# Substitutions in a minibinder against a Siphonobacter DUF4440 protein

The target is a DUF4440 domain-containing protein from Siphonobacter. Its binding site spans strands, loops and part of a helix, mixing hydrophobic and acidic side chains.

Target sequence: MQVIEEILQHEERLRLAMIQSNVEMLDALVSDDVIVTDPAGYLLTKADDLAAHQSGQLRIESITPQEVKIKVLLETAIVFALMKLKVWVAEVAIEGLFRYTRVWHYSENRWQIVAAHISQAEEN

Starting 64-residue helical minibinder: MDFESQKEEFKRALIRFIQSSSAAEDHKRKGRLLLFMAIAVKDEEKLEKLAEKFKELLEEARRQ

Folding the sequences together gives this model.
């Protein structure tokens, strides 16, 4: 299905942009009015996401997809992804398994992320 | 105090800082990143290092 292939391509661009702290690509992929729920339950803005990368306070060393499911509903695609992350903050590294729900919306001839939810997952 | 209790105490301190009306937005963003790490950390040594970084953040915020 063409839409699913497009979303997988966008997910890969996002993955690389996060690892590379490519703020220009993140700015293009993320809607100006995005709302992200972080693992602590805070609602983060686009400015919050970009600032973490721009400042160098967040460094994502690796993102390894484990499971990906995509539901397409007209001009919306909802991605459910299980990701293994290695992340550095304040010279401390953690490795963990995280569940992402990401909502992509097609508007103005492009796909952008309009909502996301991040939670910690348990390995069995 | 055991690791999980230390972790919870640290998380509460971070939440209190993030909710502070006096802290600048950039400092609150650093606090939220530390809280993300605190949620995921599984190692007492790493938790202690995060706590040291939080003390540094508190000092930076106080000077603002």
């Amino acid at each position: 299905m063409q839409v699913i292939e497009e979303i997988l391509q966008h997910e890969e661009r996002l993955r690389l942009a996060m690892i590379q702290s490519n703020v220009e690509m993140l700015d293009a992929l993320v809607s100006d009015d995005v709302i992200v729920t972080d693992p602590a339950g805070y609602l983060l803005t686009k400015a919050d996401d970009l600032a973490a990368h721009q400042s160098g306070q967040l460094r994502i060393e690796s993102i390894t997809p484990q499971e990906v499911k995509i539901k397409v509903l007209l001009e919306t695609a909802i991605v459910f992804a299980l990701m293994k992350l290695k992340v550095w903050v304040a010279e401390v590294a953690i490795e963990g398994l995280f569940r992402y729900t990401r909502v992509w919306h097609y508007s103005e001839n492009r796909w952008q992320i309009v909502a996301a939810h991040i939670s910690q997952a348990e390995e069995n | 105090m055991d690791f999980e209790s230390q972790k919870e105490e640290f998380k509460r301190a971070l939440i209190r800082f993030i909710q502070s009306s006096s802290a600048a937005e950039d400092h609150k963003r650093k606090g939220r990143l530390l809280l993300f790490m605190a949620i995921a950390v599984k190692d007492e040594e790493k938790l202690e290092k995060l706590a040291e970084k939080f003390k540094e953040l508190l000092e930076e915020a106080r000077r603002q």

The binder's helix 1 lies beside target Tyr42, helix 2 crosses from target Asp48 to Phe98, and helix 3 meets target Ala90 through Ala93. Target residues are always labelled as such; all others belong to the binder. Every structure and outcome here is computed, not measured.

## Variant 1

Mutant: Arg29Gln, Leu35Ala and Leu50Phe; predicted classification: strongly affinity-reducing relative to the start. Originally, Arg29 forms a salt bridge with target Asp48, Leu35 rests on target Ala40 and Tyr42, and Leu50 meets target Val92. The variant cannot be placed reliably, and the three effects are inseparable.

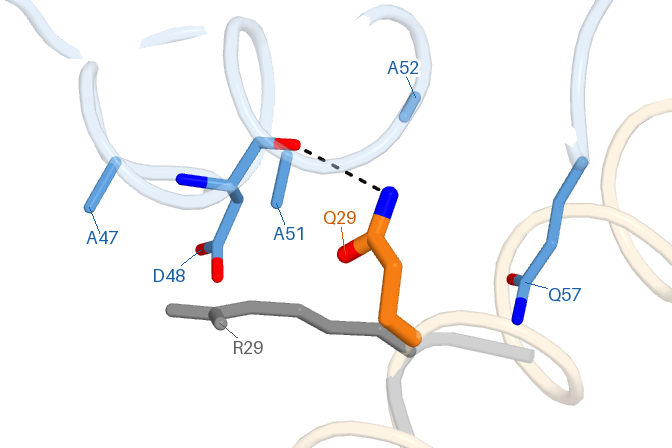
Arg29Gln, with the old side chain gray, the new one orange, and target residues including Asp48 and Ala51 blue. In every panel, a dashed line is a polar contact in that particular model; the text goes by what most predictions agree on, which may be fewer bonds.

## Variant 2

Combining Gln19Tyr, Glu25Asn and Leu34Asp seems to diminish predicted affinity sharply. Beforehand, Gln19 grazes target Tyr42, Glu25 sits near the like-charged target Asp48, and Leu34 brushes target Val89 and Ala90. No dependable complex emerges, which these marginal contacts do not explain.

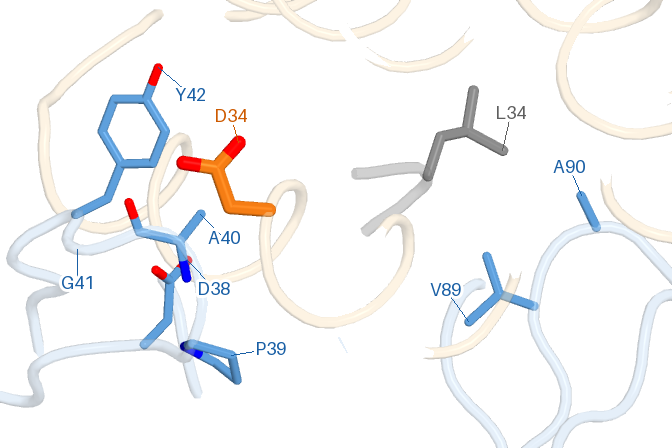
Leu34Asp, overlaid on the earlier pose, with target Val89 and Ala90.

## Variant 3

In silico, Leu50Asp should greatly lower affinity for the target. Leu50 on helix 3 lies against target Val92, while the aspartate variant has no reliable binding mode. A carboxylate is probably costly to strip of water in this nonpolar spot.

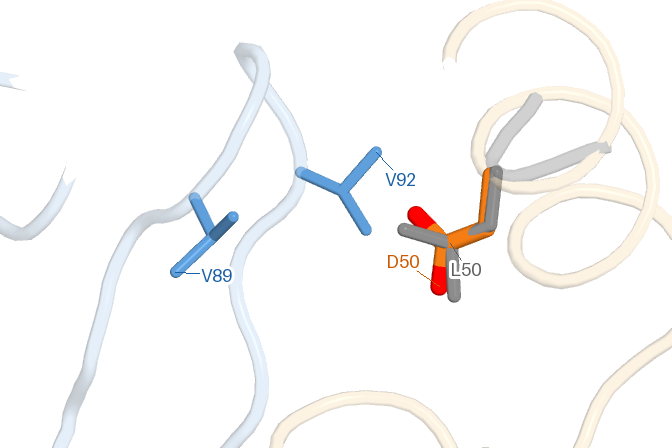
Leu50Asp, overlaid on the earlier pose, with target Val89 and Val92.

## Variant 4

Phe36Trp in the binder: likely a poorer binder than the running best, by prediction. The larger ring keeps target Pro39 and Phe98 but trades target Val87 for Ile118, and binder Ala40 loses target Ile94. The extra bulk may shift how helix 2 sits.

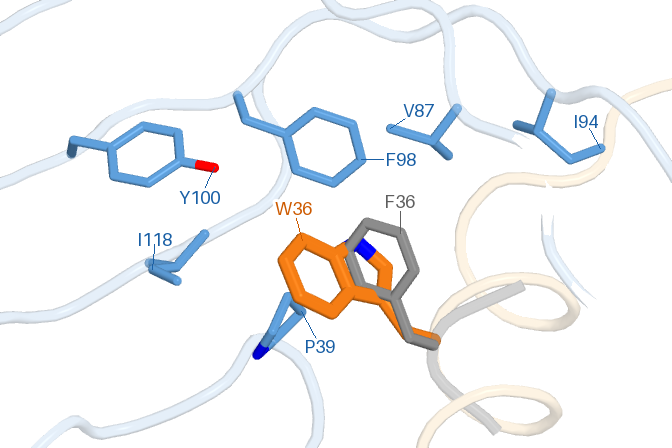
Phe36Trp among target Pro39, Val87, Phe98 and Ile118.

## Variant 5

Mutant: Leu35Ile; predicted classification: affinity-reducing. Isoleucine keeps target Tyr42 but loses target Ala40, while binder Leu33 parts from target Val89. Both isomers are hydrophobic, so the likely cause is shape: isoleucine branches closer to the backbone.

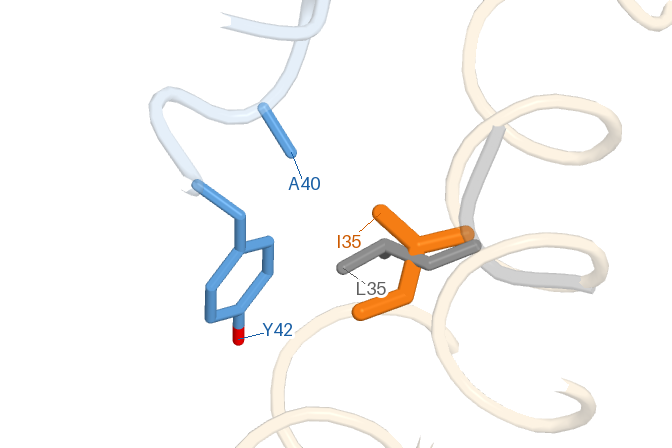
Leu35Ile beside target Ala40 and Tyr42.

## Variant 6

Glu9Asp seems to leave predicted affinity intact. Neither acid at this helix 1 position touches the target consistently. Elsewhere, Ile39 gains a backbone hydrogen bond to target Gln120 without evident benefit. The starting design remains the running best.

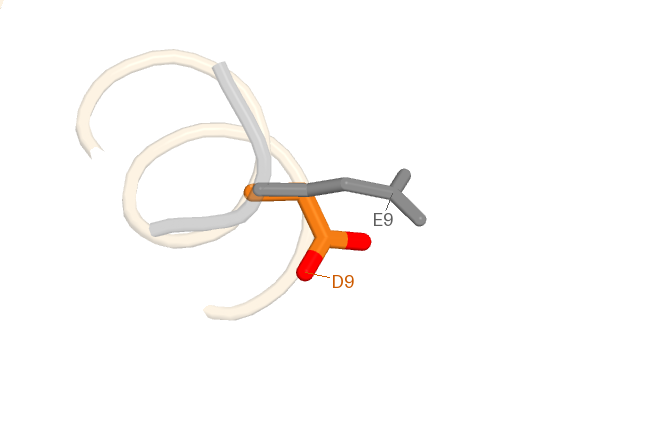
Glu9Asp, with no target residue near enough to draw.

## Variant 7

In silico, Gln19Asp should raise affinity for the target. Where glutamine only skims target Tyr42, aspartate settles against it and forms a hydrogen bond, plausibly because a carboxylate is a good acceptor for the phenolic hydroxyl. The bond from Ile39 to target Gln120 also appears, but it brought no gain in variant 6, making it the weaker explanation. Gln19Asp is carried forward.

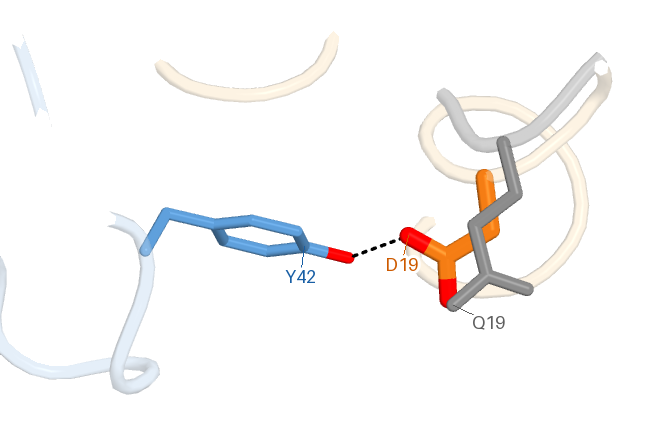
Gln19Asp beside target Tyr42.

## Variant 8

Ile15Lys in the binder: predicted to be on par with the new running best. Both side chains only graze target Tyr42, so the added charge can probably stay in solvent. The substitution is not kept.

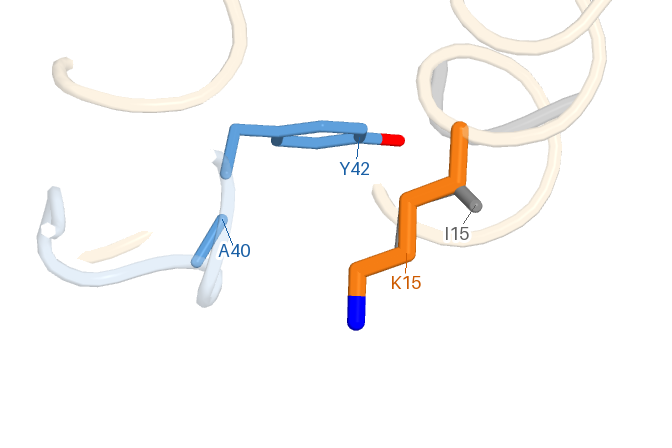
Ile15Lys near target Ala40 and Tyr42.

## Variant 9

Mutant: Phe36Gln, Lys42Arg and Lys46Tyr; predicted classification: strongly affinity-reducing. Gln36 retains target Pro39 but loses target Val87 and Phe98. Tyr46 lacks lysine's hydrogen bond to the backbone of target Ala93, and binder position 42 stays peripheral. Removing a ring from a hydrophobic patch is a plausible cause, though it is not isolated.

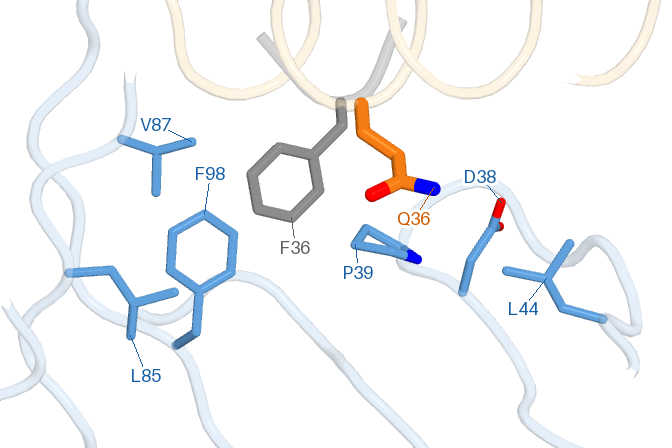
Phe36Gln among target Pro39, Val87 and Phe98.

## Variant 10

Together, Glu25Leu, Met37Leu and Lys49Glu seem to leave modelled affinity intact. Leu25 removes a like charge near target Asp48, Leu37 keeps methionine's partners except target Ala93, and Glu49 still touches target Val92. Gains and losses may cancel; none of these substitutions is kept.

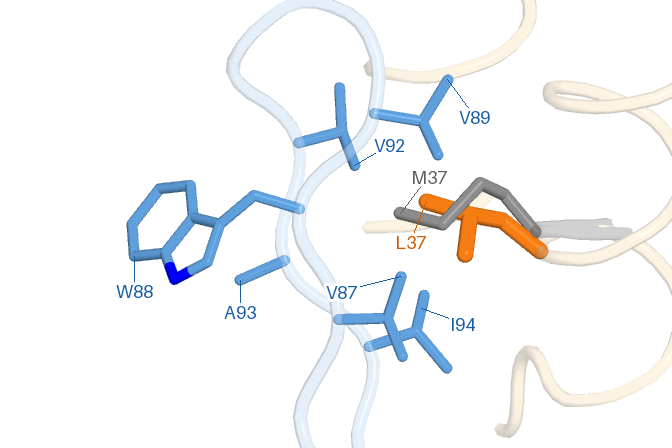
Met37Leu against target Val87, Val89, Val92 and Ile94.

## Variant 11

In silico, Arg32Phe should not alter affinity for the target. Phenylalanine gives up the salt bridge to target Asp48 but still lies against target Tyr42 and Leu44. Either the bridge adds little or the ring compensates for it. Arg32 stays.

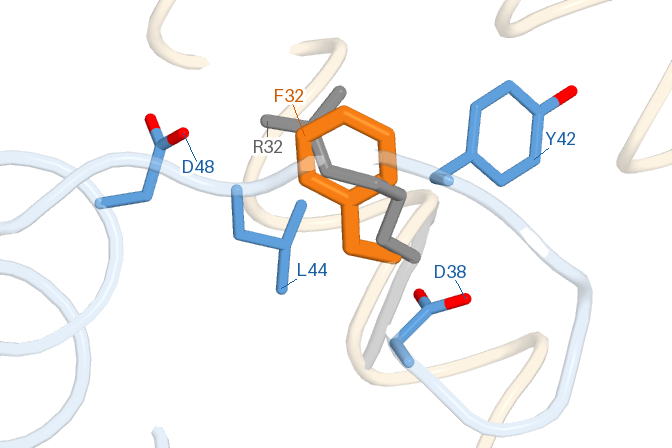
Arg32Phe with target Tyr42, Leu44 and Asp48.

## Variant 12

Arg29Phe, Leu33Phe and Ile39Val in the binder: predicted to bind far more poorly than the running best. Phe29 cannot pair with the charge of target Asp48, while Phe33 keeps leucine's partners. The shorter Val39 loses target Pro39 and Gln120, including the backbone hydrogen bond. Weaker anchoring toward both ends of helix 2 may be responsible.

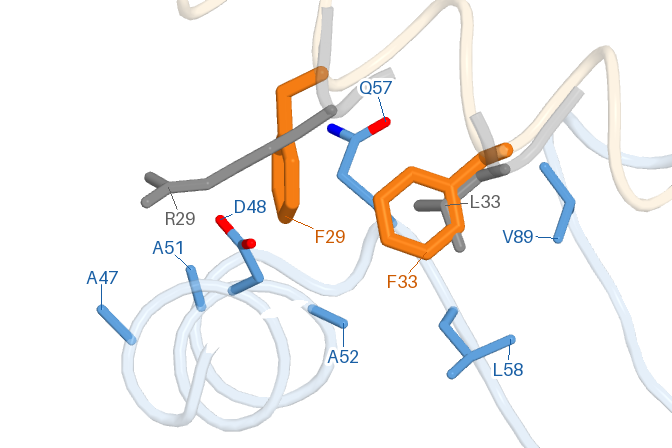
Leu33Phe and Arg29Phe with target Asp48, Ala52, Gln57 and Leu58.

## Variant 13

Mutant: Glu25Lys, Phe36Trp and Ala40Lys; predicted classification: strongly affinity-reducing. Lys25 finds no steady partner, Trp36 reaches target Leu58 and Leu85, and Lys40 hydrogen-bonds to the backbone of target Leu97 and Ala121. However, Arg29 loses its salt bridge and Ile39 its backbone bond. The bulkier residues may win new contacts by disturbing existing ones, consistent with the cost of Phe36Trp alone.

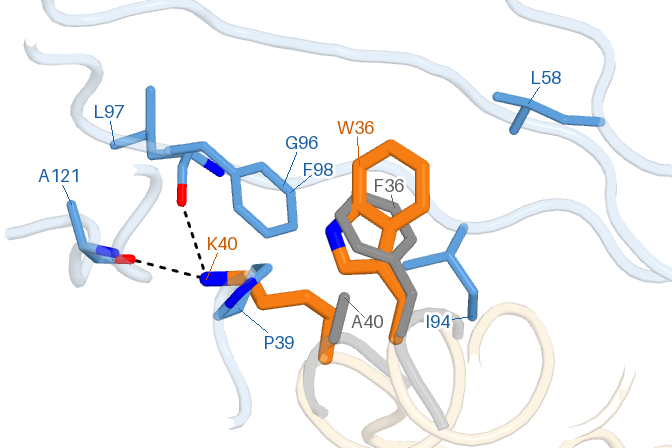
Phe36Trp and Ala40Lys with target Leu58, Leu97, Phe98 and Ala121.

## Variant 14

Combining Arg32Trp, Leu33Met and Ile39Leu seems to diminish computed affinity severely. In the running best, these positions engage target Tyr42, Leu58 and Pro39, respectively, among others. With no trustworthy pose for the variant, poor steric fit along helix 2 is only a conjecture.

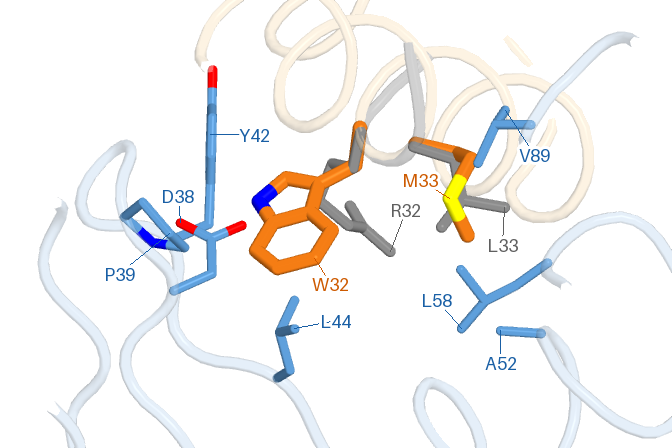
Arg32Trp and Leu33Met, overlaid on the earlier pose, with target Tyr42, Leu44 and Leu58.

## Variant 15

In silico, Asp19Glu, Arg29Phe and Lys53His together should lower affinity for the target. Glu19 keeps the hydrogen bond to target Tyr42 but not the packing. Phe29 leaves target Asp48 and Ala51 for Ala52, and His53 swaps a salt bridge with target Glu91 for a hydrogen bond to the backbone of target Ala90. The lost charge pairing may account for the decline.

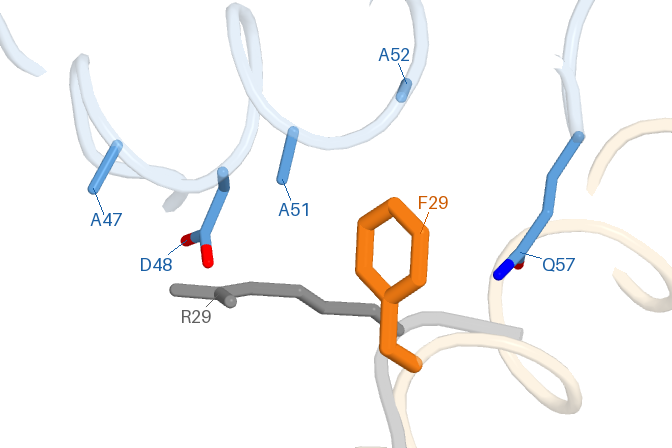
Arg29Phe near target Asp48, Ala51 and Ala52.

## Variant 16

Leu33Lys, Ile39Leu and Lys46Glu in the binder: expected to bind much more poorly than the running best. No credible complex is found. Lys33 puts a charge where leucine met target Ala52, Leu58 and Val89, and Glu46 cannot donate lysine's hydrogen bond to target Ala93. Either could contribute, as could reshaping position 39.

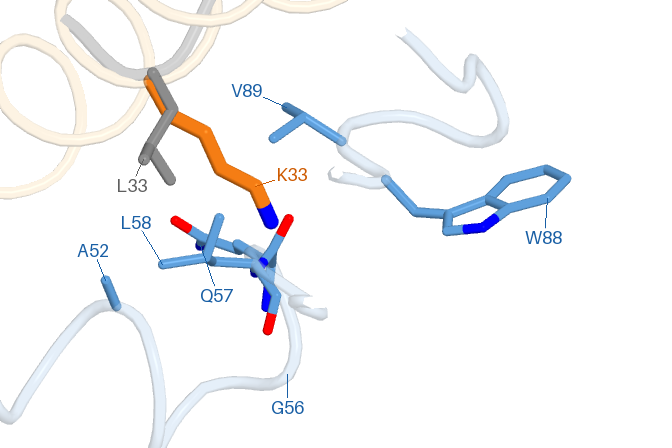
Leu33Lys, overlaid on the earlier pose, with target Ala52, Leu58 and Val89.

## Variant 17

Mutant: Lys30Leu, Met37Ala and Lys49Glu; predicted classification: affinity-enhancing. Leu30 still meets target Gln57, and Glu49 target Val92. Ala37 keeps target Val89 and Ile94 but gives up target Val87, Val92 and Ala93. These contacts do not explain the gain, although leucine and alanine both favor helices and may steady helix 2. No single substitution can be credited, and all three are carried forward.

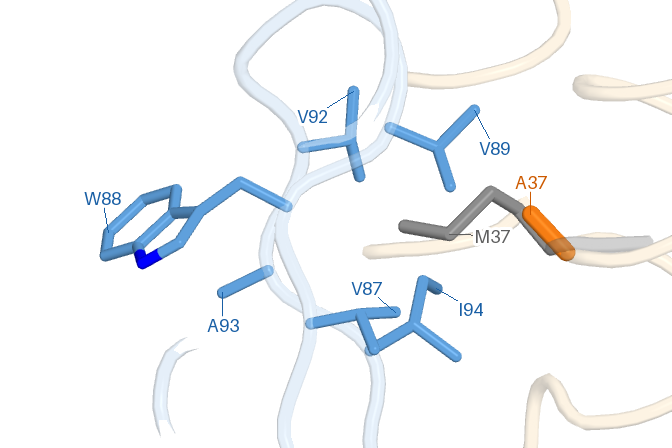
Met37Ala with target Val87, Val89, Val92 and Ile94.

## Variant 18

Together, Ile18Trp, Leu30His and Ile39Tyr seem to diminish predicted affinity greatly. Trp18 stays on target Tyr42, His30 adds a hydrogen bond to target Gln57, and Tyr39 adds one to the backbone of target Pro39. Yet Arg32 and Leu35 both lose target Tyr42, and the Arg32 salt bridge breaks. The larger rings may pry helix 2 away.

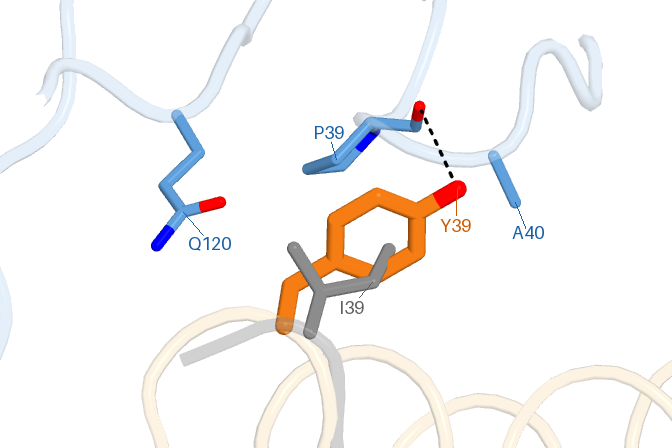
Ile39Tyr with target Pro39, Ala40 and Gln120.

## The resulting design

Variant 17 is the overall best. It carries Gln19Asp, Lys30Leu, Met37Ala and Lys49Glu, has a confidently modelled interface, and is predicted to bind better than the start.

Final sequence: MDFESQKEEFKRALIRFIDSSSAAEDHKRLGRLLLFAAIAVKDEEKLEELAEKFKELLEEARRQ

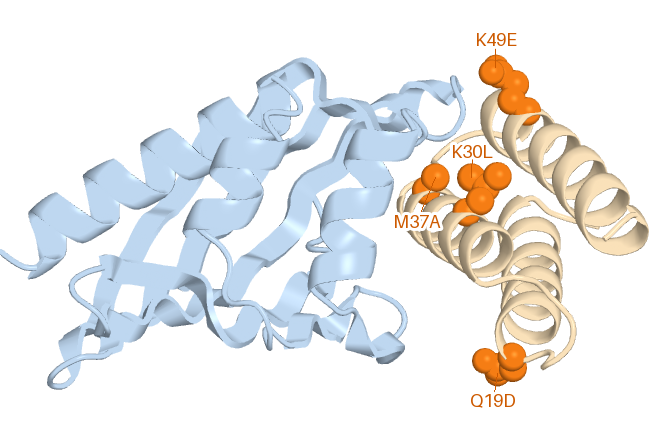
The final complex, with the target pale blue, the binder pale orange, and side chains that differ from the start as orange spheres.

## What this target wants from a binder

The predictions favor a closely fitted, nonpolar face on helix 2: Leu33 against target Ala52 and Leu58, Leu35 against target Ala40 and Tyr42, Phe36 against target Pro39 and Phe98, and Ile39 against target Pro39 and Gln120. On helix 3, Leu50 covers target Val92. Single substitutions support the choices at 35, 36 and 50, while the evidence at 33 and 39 comes only from combinations.

Around this face, the predictions favor aspartate at 19 as a hydrogen-bond acceptor for target Tyr42. More tentatively, they favor Arg29 and Lys53 opposite target Asp48 and Glu91, and Lys46 as a donor to the backbone of target Ala93. Position 37 can be as small as alanine, at least alongside Leu30 and Glu49. Position 32 accepts arginine or phenylalanine, and the peripheral positions 9 and 15 tolerate the changes tried.

The models argue against an acid at 50, isoleucine at 35, tryptophan at 36, and enlarging several interface residues at once. New hydrogen bonds do not appear to rescue a variant that disrupts the existing fit.